# Nanobody design against a Campylobacterales antitoxin VbhA domain-containing protein

Target sequence: MQKYPEVYSLEKSLAILEKYKDELSAEQYEQNRSIICNHAIEGMFANEQDIIDLIKVDKGEKTSDEIINEYKKEWGVL

Starting nanobody (VHH), numbered sequentially along the chain: QVQLVEYGGGSVQAGGYLRLSCVASGSIVSDLVVGWYRQAPGKERELVASILTDDVTTYADSVKGRFTISRDNAKNTVYLQMNSLKPEDTAVYYCAAVRVEGYSSSYWGQGTQVTVSS

The two are predicted to dock like this:
């Protein structure tokens, strides 16, 4: 899995999402923006990999459960 | 630094209503993403509703149609109107916020108790 740098501000998370706006409907963009903002309230700032994963769910390429399972497998290989 | 203070909690009968207020200082509320969270005894904290800087709102499925989040910029306040309350809504409710621009920190209020009796 490609590693993307960690993100430490909501502004930077939202700037990354903006790069993908043309791949999303307005409704999908607003939903992803809300998800990113709500995680930021809890101190979790989406990096580019997190945003790519949200977009995969939006496009039906993967379910949220499938993405969670991929992270579990990756961490288990340590 | 942003400070948030919650008001409006209390006890009501099922089917009743309450309005919670989150008064902000240290930032104008239109620069904040604001969320209401709740934590019931023995449960995980959950997002109830949020309002973005452009007034886009989100609601947990369990409260859709009953709760409304809104912002009053003149009073620097975010509200949660809670209608048709159920005993399951009993929890401590927290207001939380993050600034959109610059280096962000999240800010949390102290919480306010809502108790809904059968």
């Amino acid at each position: 899995m490609q590693k993307y740098p960690e993100v430490y501000s909501l502004e930077k998370s939202l700037a990354i999402l903006e790069k993908y706006k043309d791949e999303l409907s307005a409704e999908q963009y607003e939903q992803n923006r809300s998800i990113i903002c709500n995680h930021a309230i809890e101190g979790m700032f989406a990096n580019e990999q997190d945003i790519i994963d949200l977009i995969k769910v939006d496009k039906g390429e993967k379910t949220s459960d499938e993405i969670i399972n991929e992270y579990k497998k990756e961490w288990g290989v340590l | 630094q942003v400070q948030l203070v919650e008001y409006g909690g209390g006890s009501v009968q099922a089917g009743g209503y309450l309005r919670l207020s989150c008064v902000a200082s240290g930032s104008i509320v239109s620069d904040l993403v604001v969320g209401w969270y709740r934590q019931a005894p023995g449960k995980e904290r959950e997002l109830v509703a949020s309002i973005l800087t452009d007034d886009v709102t989100t609601y947990a499925d369990s409260v859709k149609g009953r709760f409304t989040i809104s912002r009053d910029n003149a009073k620097n306040t975010v509200y949660l109107q809670m209608n048709s309350l159920k005993p399951e809504d009993t929890a401590v409710y927290y207001c939380a916020a993050v600034r959109v621009e610059g280096y962000s920190s999240s800010y949390w209020g102290q919480g306010t108790q809502v108790t809904v009796s059968s």

All structures here are predicted, and the outcomes are computed from them rather than measured.

## Step 1: V98H/S104L

Q: In the binder's CDR3, V98 rests against target A40 and I41, and S104 against target F45. What does V98H/S104L do?

A: The variant ranks worse, so the starting design remains the running best. The complex cannot be modelled with confidence, leaving the new contacts unknown. A larger, polar histidine may fit poorly against the nonpolar A40 and I41, though the leucine could also be responsible.

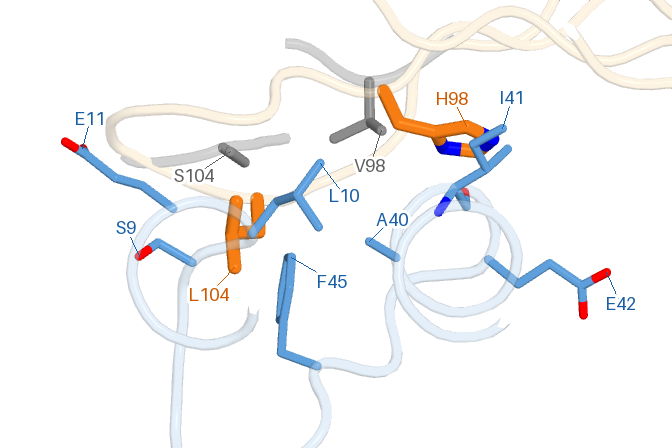
V98H/S104L laid onto the earlier pose near target A40, I41 and F45, with old side chains gray, new ones orange and target residues blue. In every panel, a dashed line is a polar contact in that particular model; the discussion ignores those that don't recur across predictions.

## Step 2: R99G/S106N

Q: Binder R99, in CDR3, only grazes target L10, while binder S106 lies against target I41 and hydrogen-bonds to its backbone. How does R99G/S106N fare?

A: The calculation favors it, and it becomes the running best. N106 keeps both interactions with I41, and G99 still just brushes L10. Binder T58 gains a hydrogen bond to target N38, and the contact with target F45 passes from binder S104 to V98. Glycine may let the loop settle differently while asparagine preserves the polar link, but their contributions cannot be separated.

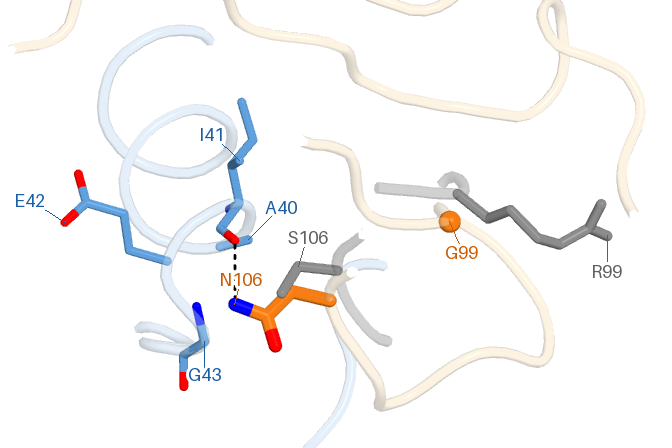
R99G/S106N, shown with target A40, I41, E42 and G43.

## Step 3: V33F/D54S

Q: Binder V33, in CDR1, sits against target C37 and I41. Binder D54, in CDR2, forms a salt bridge with target R33 but also lies near the like-charged target E30. What comes of V33F/D54S?

A: This design is expected to be a much weaker binder and is set aside. No reliable binding arrangement emerges. Serine would relieve any repulsion from E30 at the price of the salt bridge, and phenylalanine may be too large for the valine's space.

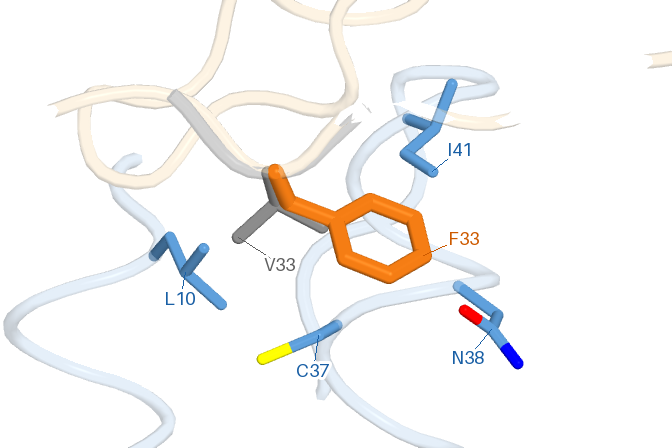
V33F laid onto the earlier pose, with target L10, C37, N38 and I41.

## Step 4: G35L/L52F

Q: Binder G35, in CDR1, makes only glancing contact with target I41, and binder L52, in CDR2, leans on target C37. What is the effect of G35L/L52F?

A: It ranks far worse than the running best, and the nanobody's placement becomes uncertain. Both substitutions add bulk, so crowding is a plausible cause. A glycine next to the target does not necessarily mark a gap that a side chain can fill.

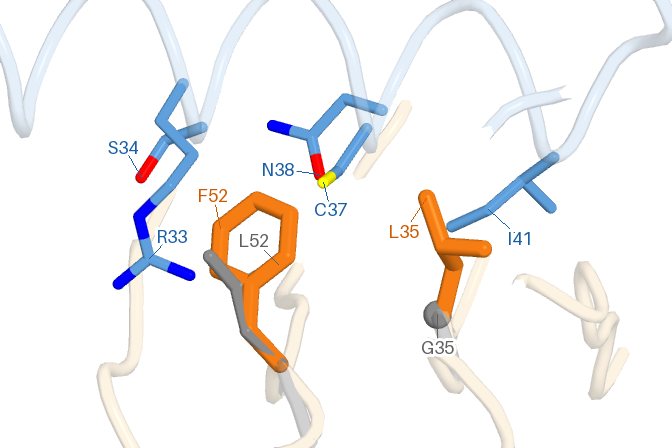
G35L/L52F superimposed on the earlier pose beside target S34, C37, N38 and I41.

## Step 5: V33L/L52R

Q: Binder V33 and L52 both contact target C37, and V33 also reaches target I41. How does the design respond to V33L/L52R?

A: The pair is predicted to be very harmful and is dropped. With no trustworthy model of the complex, the cause can only be inferred. Arginine would bring a long, charged side chain to a nonpolar contact, close to the positive target R33. Leucine keeps the chemistry of binder position 33 but alters its shape.

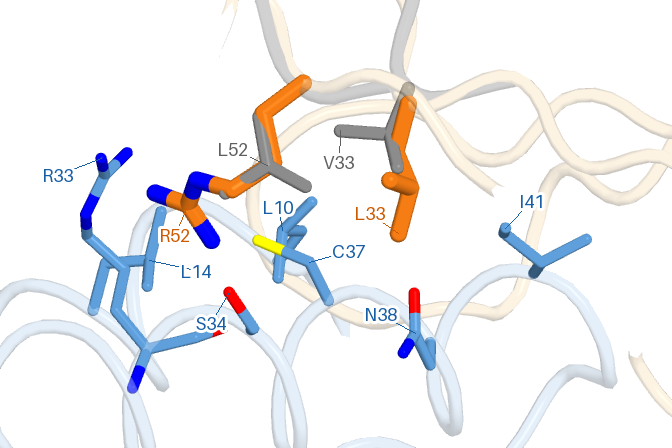
V33L/L52R on the earlier pose, near target R33, C37 and I41.

## Step 6: V33Y/S50A

Q: Binder S50, in CDR2, hydrogen-bonds to target N38, next to where binder V33 meets target C37 and I41. What happens with V33Y/S50A?

A: The calculation strongly disfavors it and finds no convincing way to dock it, so the running best stands. Alanine lacks the hydroxyl that bonds to N38, and tyrosine is much larger than valine. Each larger residue tried at binder position 33 has now accompanied a steep drop, which suggests limited room, although each came with another substitution.

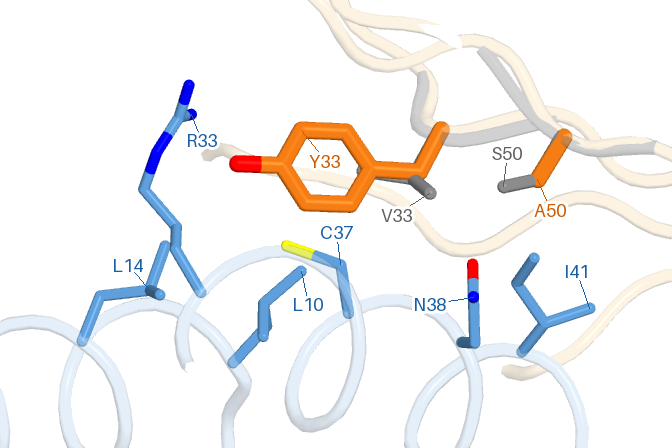
V33Y/S50A overlaid on the earlier pose with target C37, N38 and I41.

## Step 7: L52Y/N106L

Q: Binder L52 touches target C37, and binder N106 both touches target I41 and bonds to its backbone. Where does L52Y/N106L rank?

A: It ranks far worse and is not kept. Its predicted complex is too uncertain to read contacts from. Leucine's side chain cannot form the hydrogen bond to I41. Tyrosine, like phenylalanine and arginine before it, may also exceed the space beside C37.

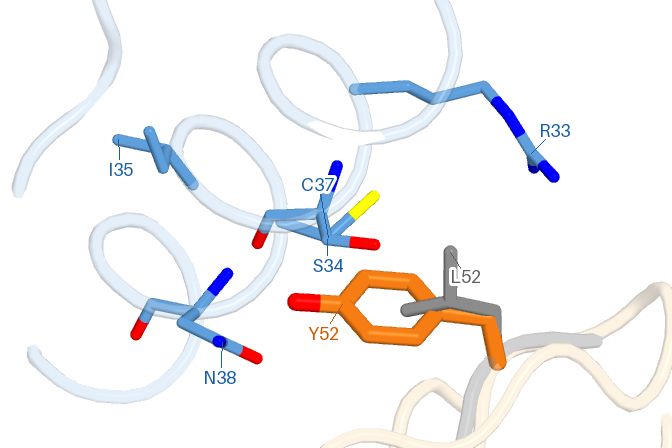
L52Y placed on the earlier pose near target R33, S34, C37 and N38.

## Step 8: S50Y/T58L

Q: The binder's CDR2 residues S50 and T58 each hydrogen-bond to target N38. What does S50Y/T58L bring?

A: A much weaker binder is expected, and the running best is unchanged. The modelling does not settle on a dependable complex. Leucine has no hydroxyl, and tyrosine holds its own much farther from the backbone than serine does, so N38 probably loses these partners.

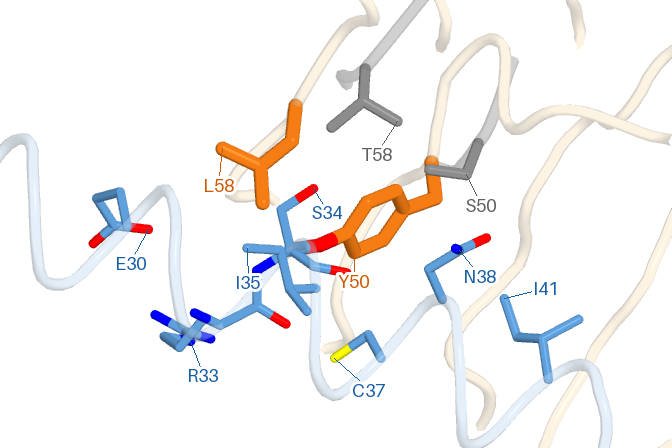
S50Y/T58L, shown with target S34, C37, N38 and I41.

## Step 9: D54Y/V98Y

Q: Binder D54 pairs with target R33 near E30, while binder V98 nestles against target A40, I41 and F45. How does D54Y/V98Y compare?

A: It is heavily disfavored by the calculation and is discarded. No well-defined binding mode is found. Tyrosine cannot replace the charge that pairs with R33, and at binder position 98 its ring may overfill a nonpolar patch that accommodates valine.

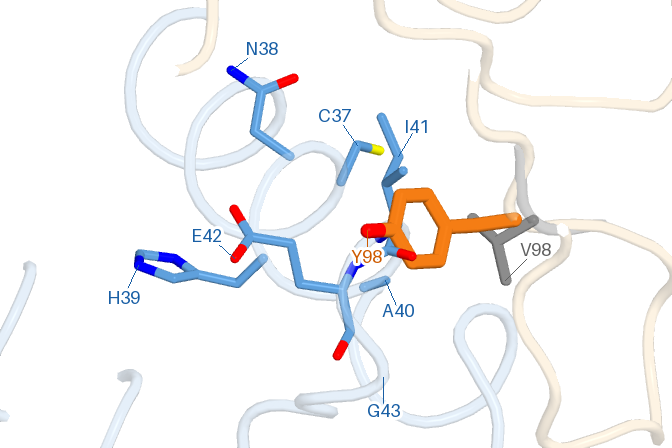
V98Y laid onto the earlier pose near target N38, A40, I41 and E42.

## Step 10: V56N/N106T

Q: Binder V56, in CDR2, skims target E30, R33 and S34. Binder N106 lies against target I41 and bonds to its backbone. What follows from V56N/N106T?

A: The variant ranks far worse and is left behind. T106 still touches I41 but loses the hydrogen bond, and N56 only brushes E30. Binder V98 loses target F45, while binder S104 picks up target S9 and F45. The missing backbone bond is a likely cost. Threonine has a hydroxyl, but its branched shape may hold that group out of position.

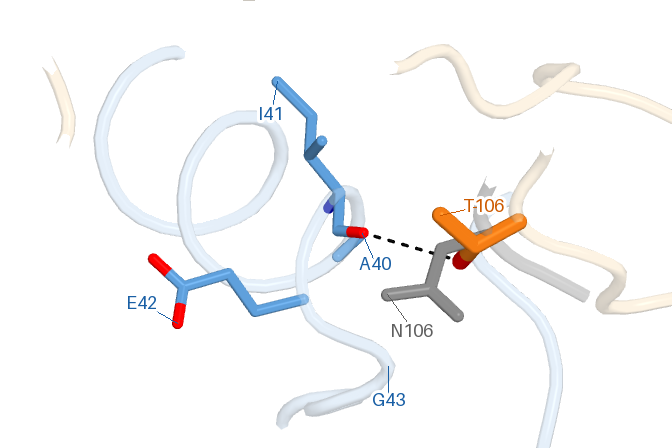
N106T beside target A40, I41, E42 and G43.

## Step 11: D31E/S105E

Q: Neither binder D31, in CDR1, nor binder S105, in CDR3, has a lasting contact with the target. What does D31E/S105E do?

A: It is predicted to be helpful and becomes the running best, carrying R99G/S106N with it. Neither glutamate makes a steady contact either. However, the neighbouring binder S104 now lies against target S9 and F45 and hydrogen-bonds to the backbone of target L10. The benefit may be indirect, through the shape of CDR3, and cannot be assigned to either substitution alone.

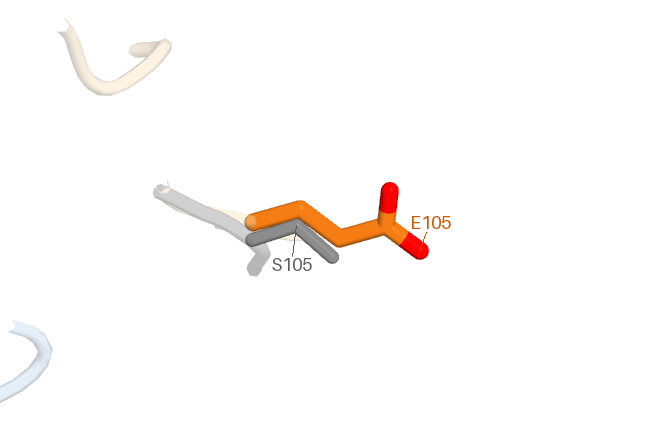
S105E, with no target residue close enough to be drawn.

## Step 12: A97S/N106V

Q: In CDR3, binder A97 lightly touches target I41, and binder N106 hydrogen-bonds to the backbone of that same residue. How does A97S/N106V perform?

A: The change is predicted to be very harmful and is not carried forward. V106 rests on I41 without a hydrogen bond, and S97 remains marginal. In CDR2, binder V56 gains contact with target E30 and binder D54 no longer sits close to that like charge, yet the design still falls. As with threonine, nonpolar contact at binder position 106 seems a poor replacement for the backbone bond.

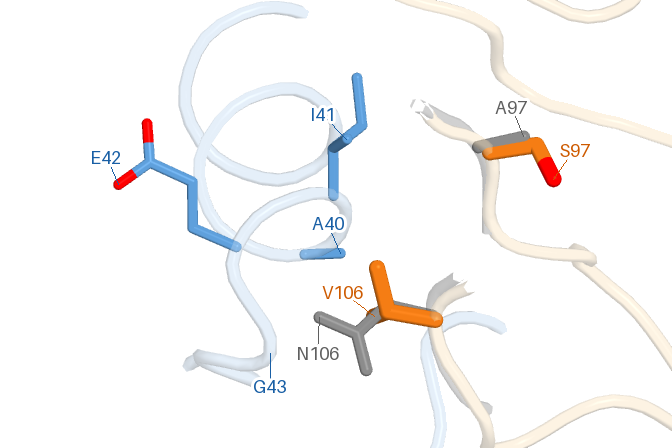
A97S/N106V, shown with target A40, I41, E42 and G43.

## Step 13: A96S/G99D

Q: Binder A96 and G99, both in CDR3, make only faint contact with target I41 and L10, respectively. What is the result of A96S/G99D?

A: It ranks worse, so the running best holds. S96 still grazes I41, and D99 has no steady partner. Binder V33 and V56 gain contacts with target L10 and E30, respectively. However, binder T58 loses its bond to target N38, and binder S104 loses target S9 and the bond to L10. Binder E101 also comes near the like-charged target E11. Replacing the flexible glycine may reshape the loop, which could account for several of these shifts.

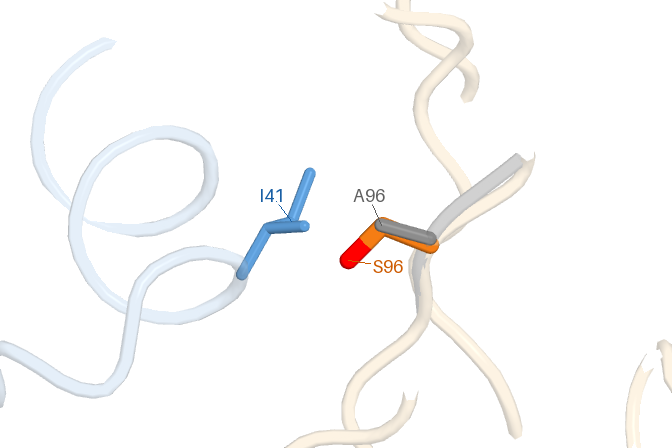
A96S beside target I41.

## Step 14: V98A/S104R

Q: Binder V98 contacts target A40, I41 and F45. Binder S104 contacts target S9 and F45 and bonds to the backbone of target L10. How does V98A/S104R turn out?

A: It is expected to be a far weaker binder and is set aside, with no credible complex to inspect. Alanine would cover less of the nonpolar patch, while arginine may be too long for the place serine occupies against the target's loops.

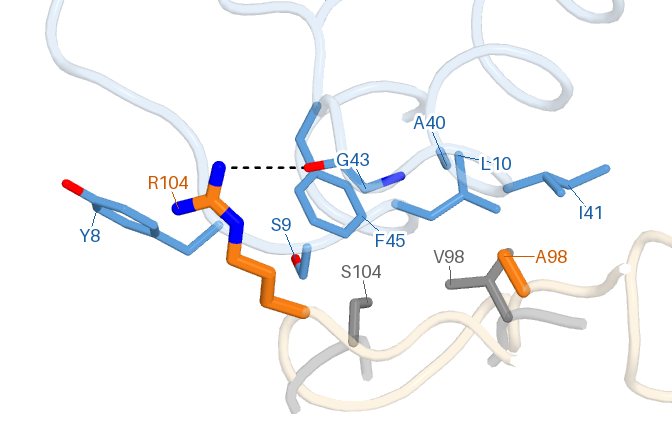
V98A/S104R with target S9, L10, A40, I41 and F45.

## Step 15: E105Y/N106S

Q: Binder E105 has no persistent target contact, and binder N106 bonds to the backbone of target I41. What about E105Y/N106S?

A: The calculation strongly disfavors the pair, which is dropped, and it cannot place the nanobody reliably. Serine at binder position 106 made the backbone bond in the starting design, so the known contacts do not explain this result. Tyrosine may disturb the loop, or serine may suit its altered surroundings less well.

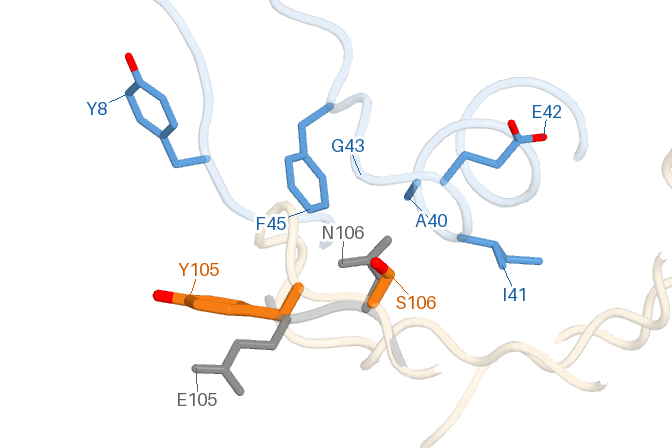
E105Y/N106S laid onto the earlier pose near target Y8, I41, E42 and F45.

## Step 16: S50F/V98M

Q: Binder S50 hydrogen-bonds to target N38, and binder V98 sits against target A40, I41 and F45. Where does S50F/V98M land?

A: It ranks far worse, leaving the running best in place, and its bound position is unresolved. Phenylalanine removes the hydroxyl and adds bulk beside N38. Methionine is nonpolar but longer and more flexible than valine, so this patch may depend on shape as well as hydrophobicity.

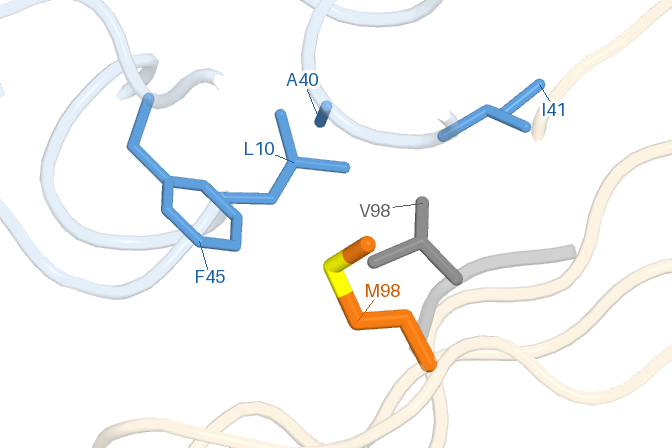
V98M near target L10, A40, I41 and F45.

## The final design

The best design overall comes from step 11 and carries D31E/R99G/S105E/S106N. It ranks far better than the starting design, and its predicted interface is moderately confident.

Final sequence: QVQLVEYGGGSVQAGGYLRLSCVASGSIVSELVVGWYRQAPGKERELVASILTDDVTTYADSVKGRFTISRDNAKNTVYLQMNSLKPEDTAVYYCAAVGVEGYSENYWGQGTQVTVSS

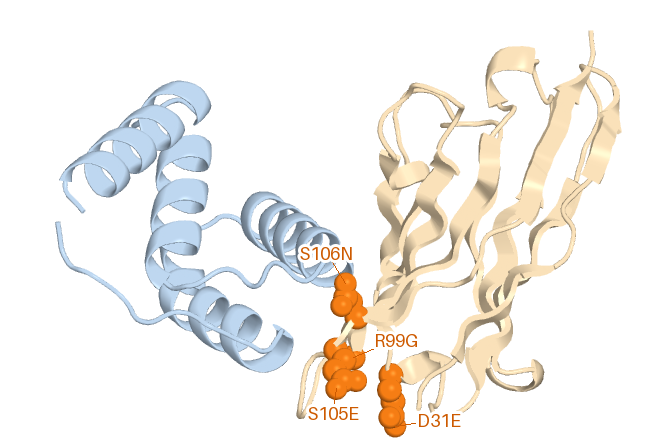
The whole final complex, with the target pale blue, the binder pale orange and the side chains that differ from the start as orange spheres.

## What this target wants from a binder

The predictions favor compact nonpolar side chains against the target's helical C37, A40 and I41 and its loop residue F45. Binder V33, L52 and V98 supply these. Every variant that enlarged one of them ranked lower, as did the one that shrank V98. Substitutions always came in pairs, so these preferences are inferences.

Around that patch, the predictions favor well-placed polar groups. Binder S50 and T58 offer small hydroxyl side chains to target N38, and binder D54 offers a negative charge to target R33. Binder position 106 appears to need a side chain that bonds to the backbone of target I41, as asparagine does in the final design. The binder's framework contributes too, with L47 against target N38, and Y37 against target I41 and hydrogen-bonded to target E42.

In CDR3, binder V100 rests on target L10 and pairs backbone to backbone with target E11, which binder E101 also touches. The small binder S104 fits against target S9 and F45 and bonds to the L10 backbone. The favored design also has G99, E31 and E105, which make little or no direct contact and may act through loop shape.

The predictions argue against added bulk at binder positions 33, 35, 50, 52, 98 and 104, against giving up the partners of target R33 and N38, and against trading the bond to the I41 backbone for nonpolar contact alone.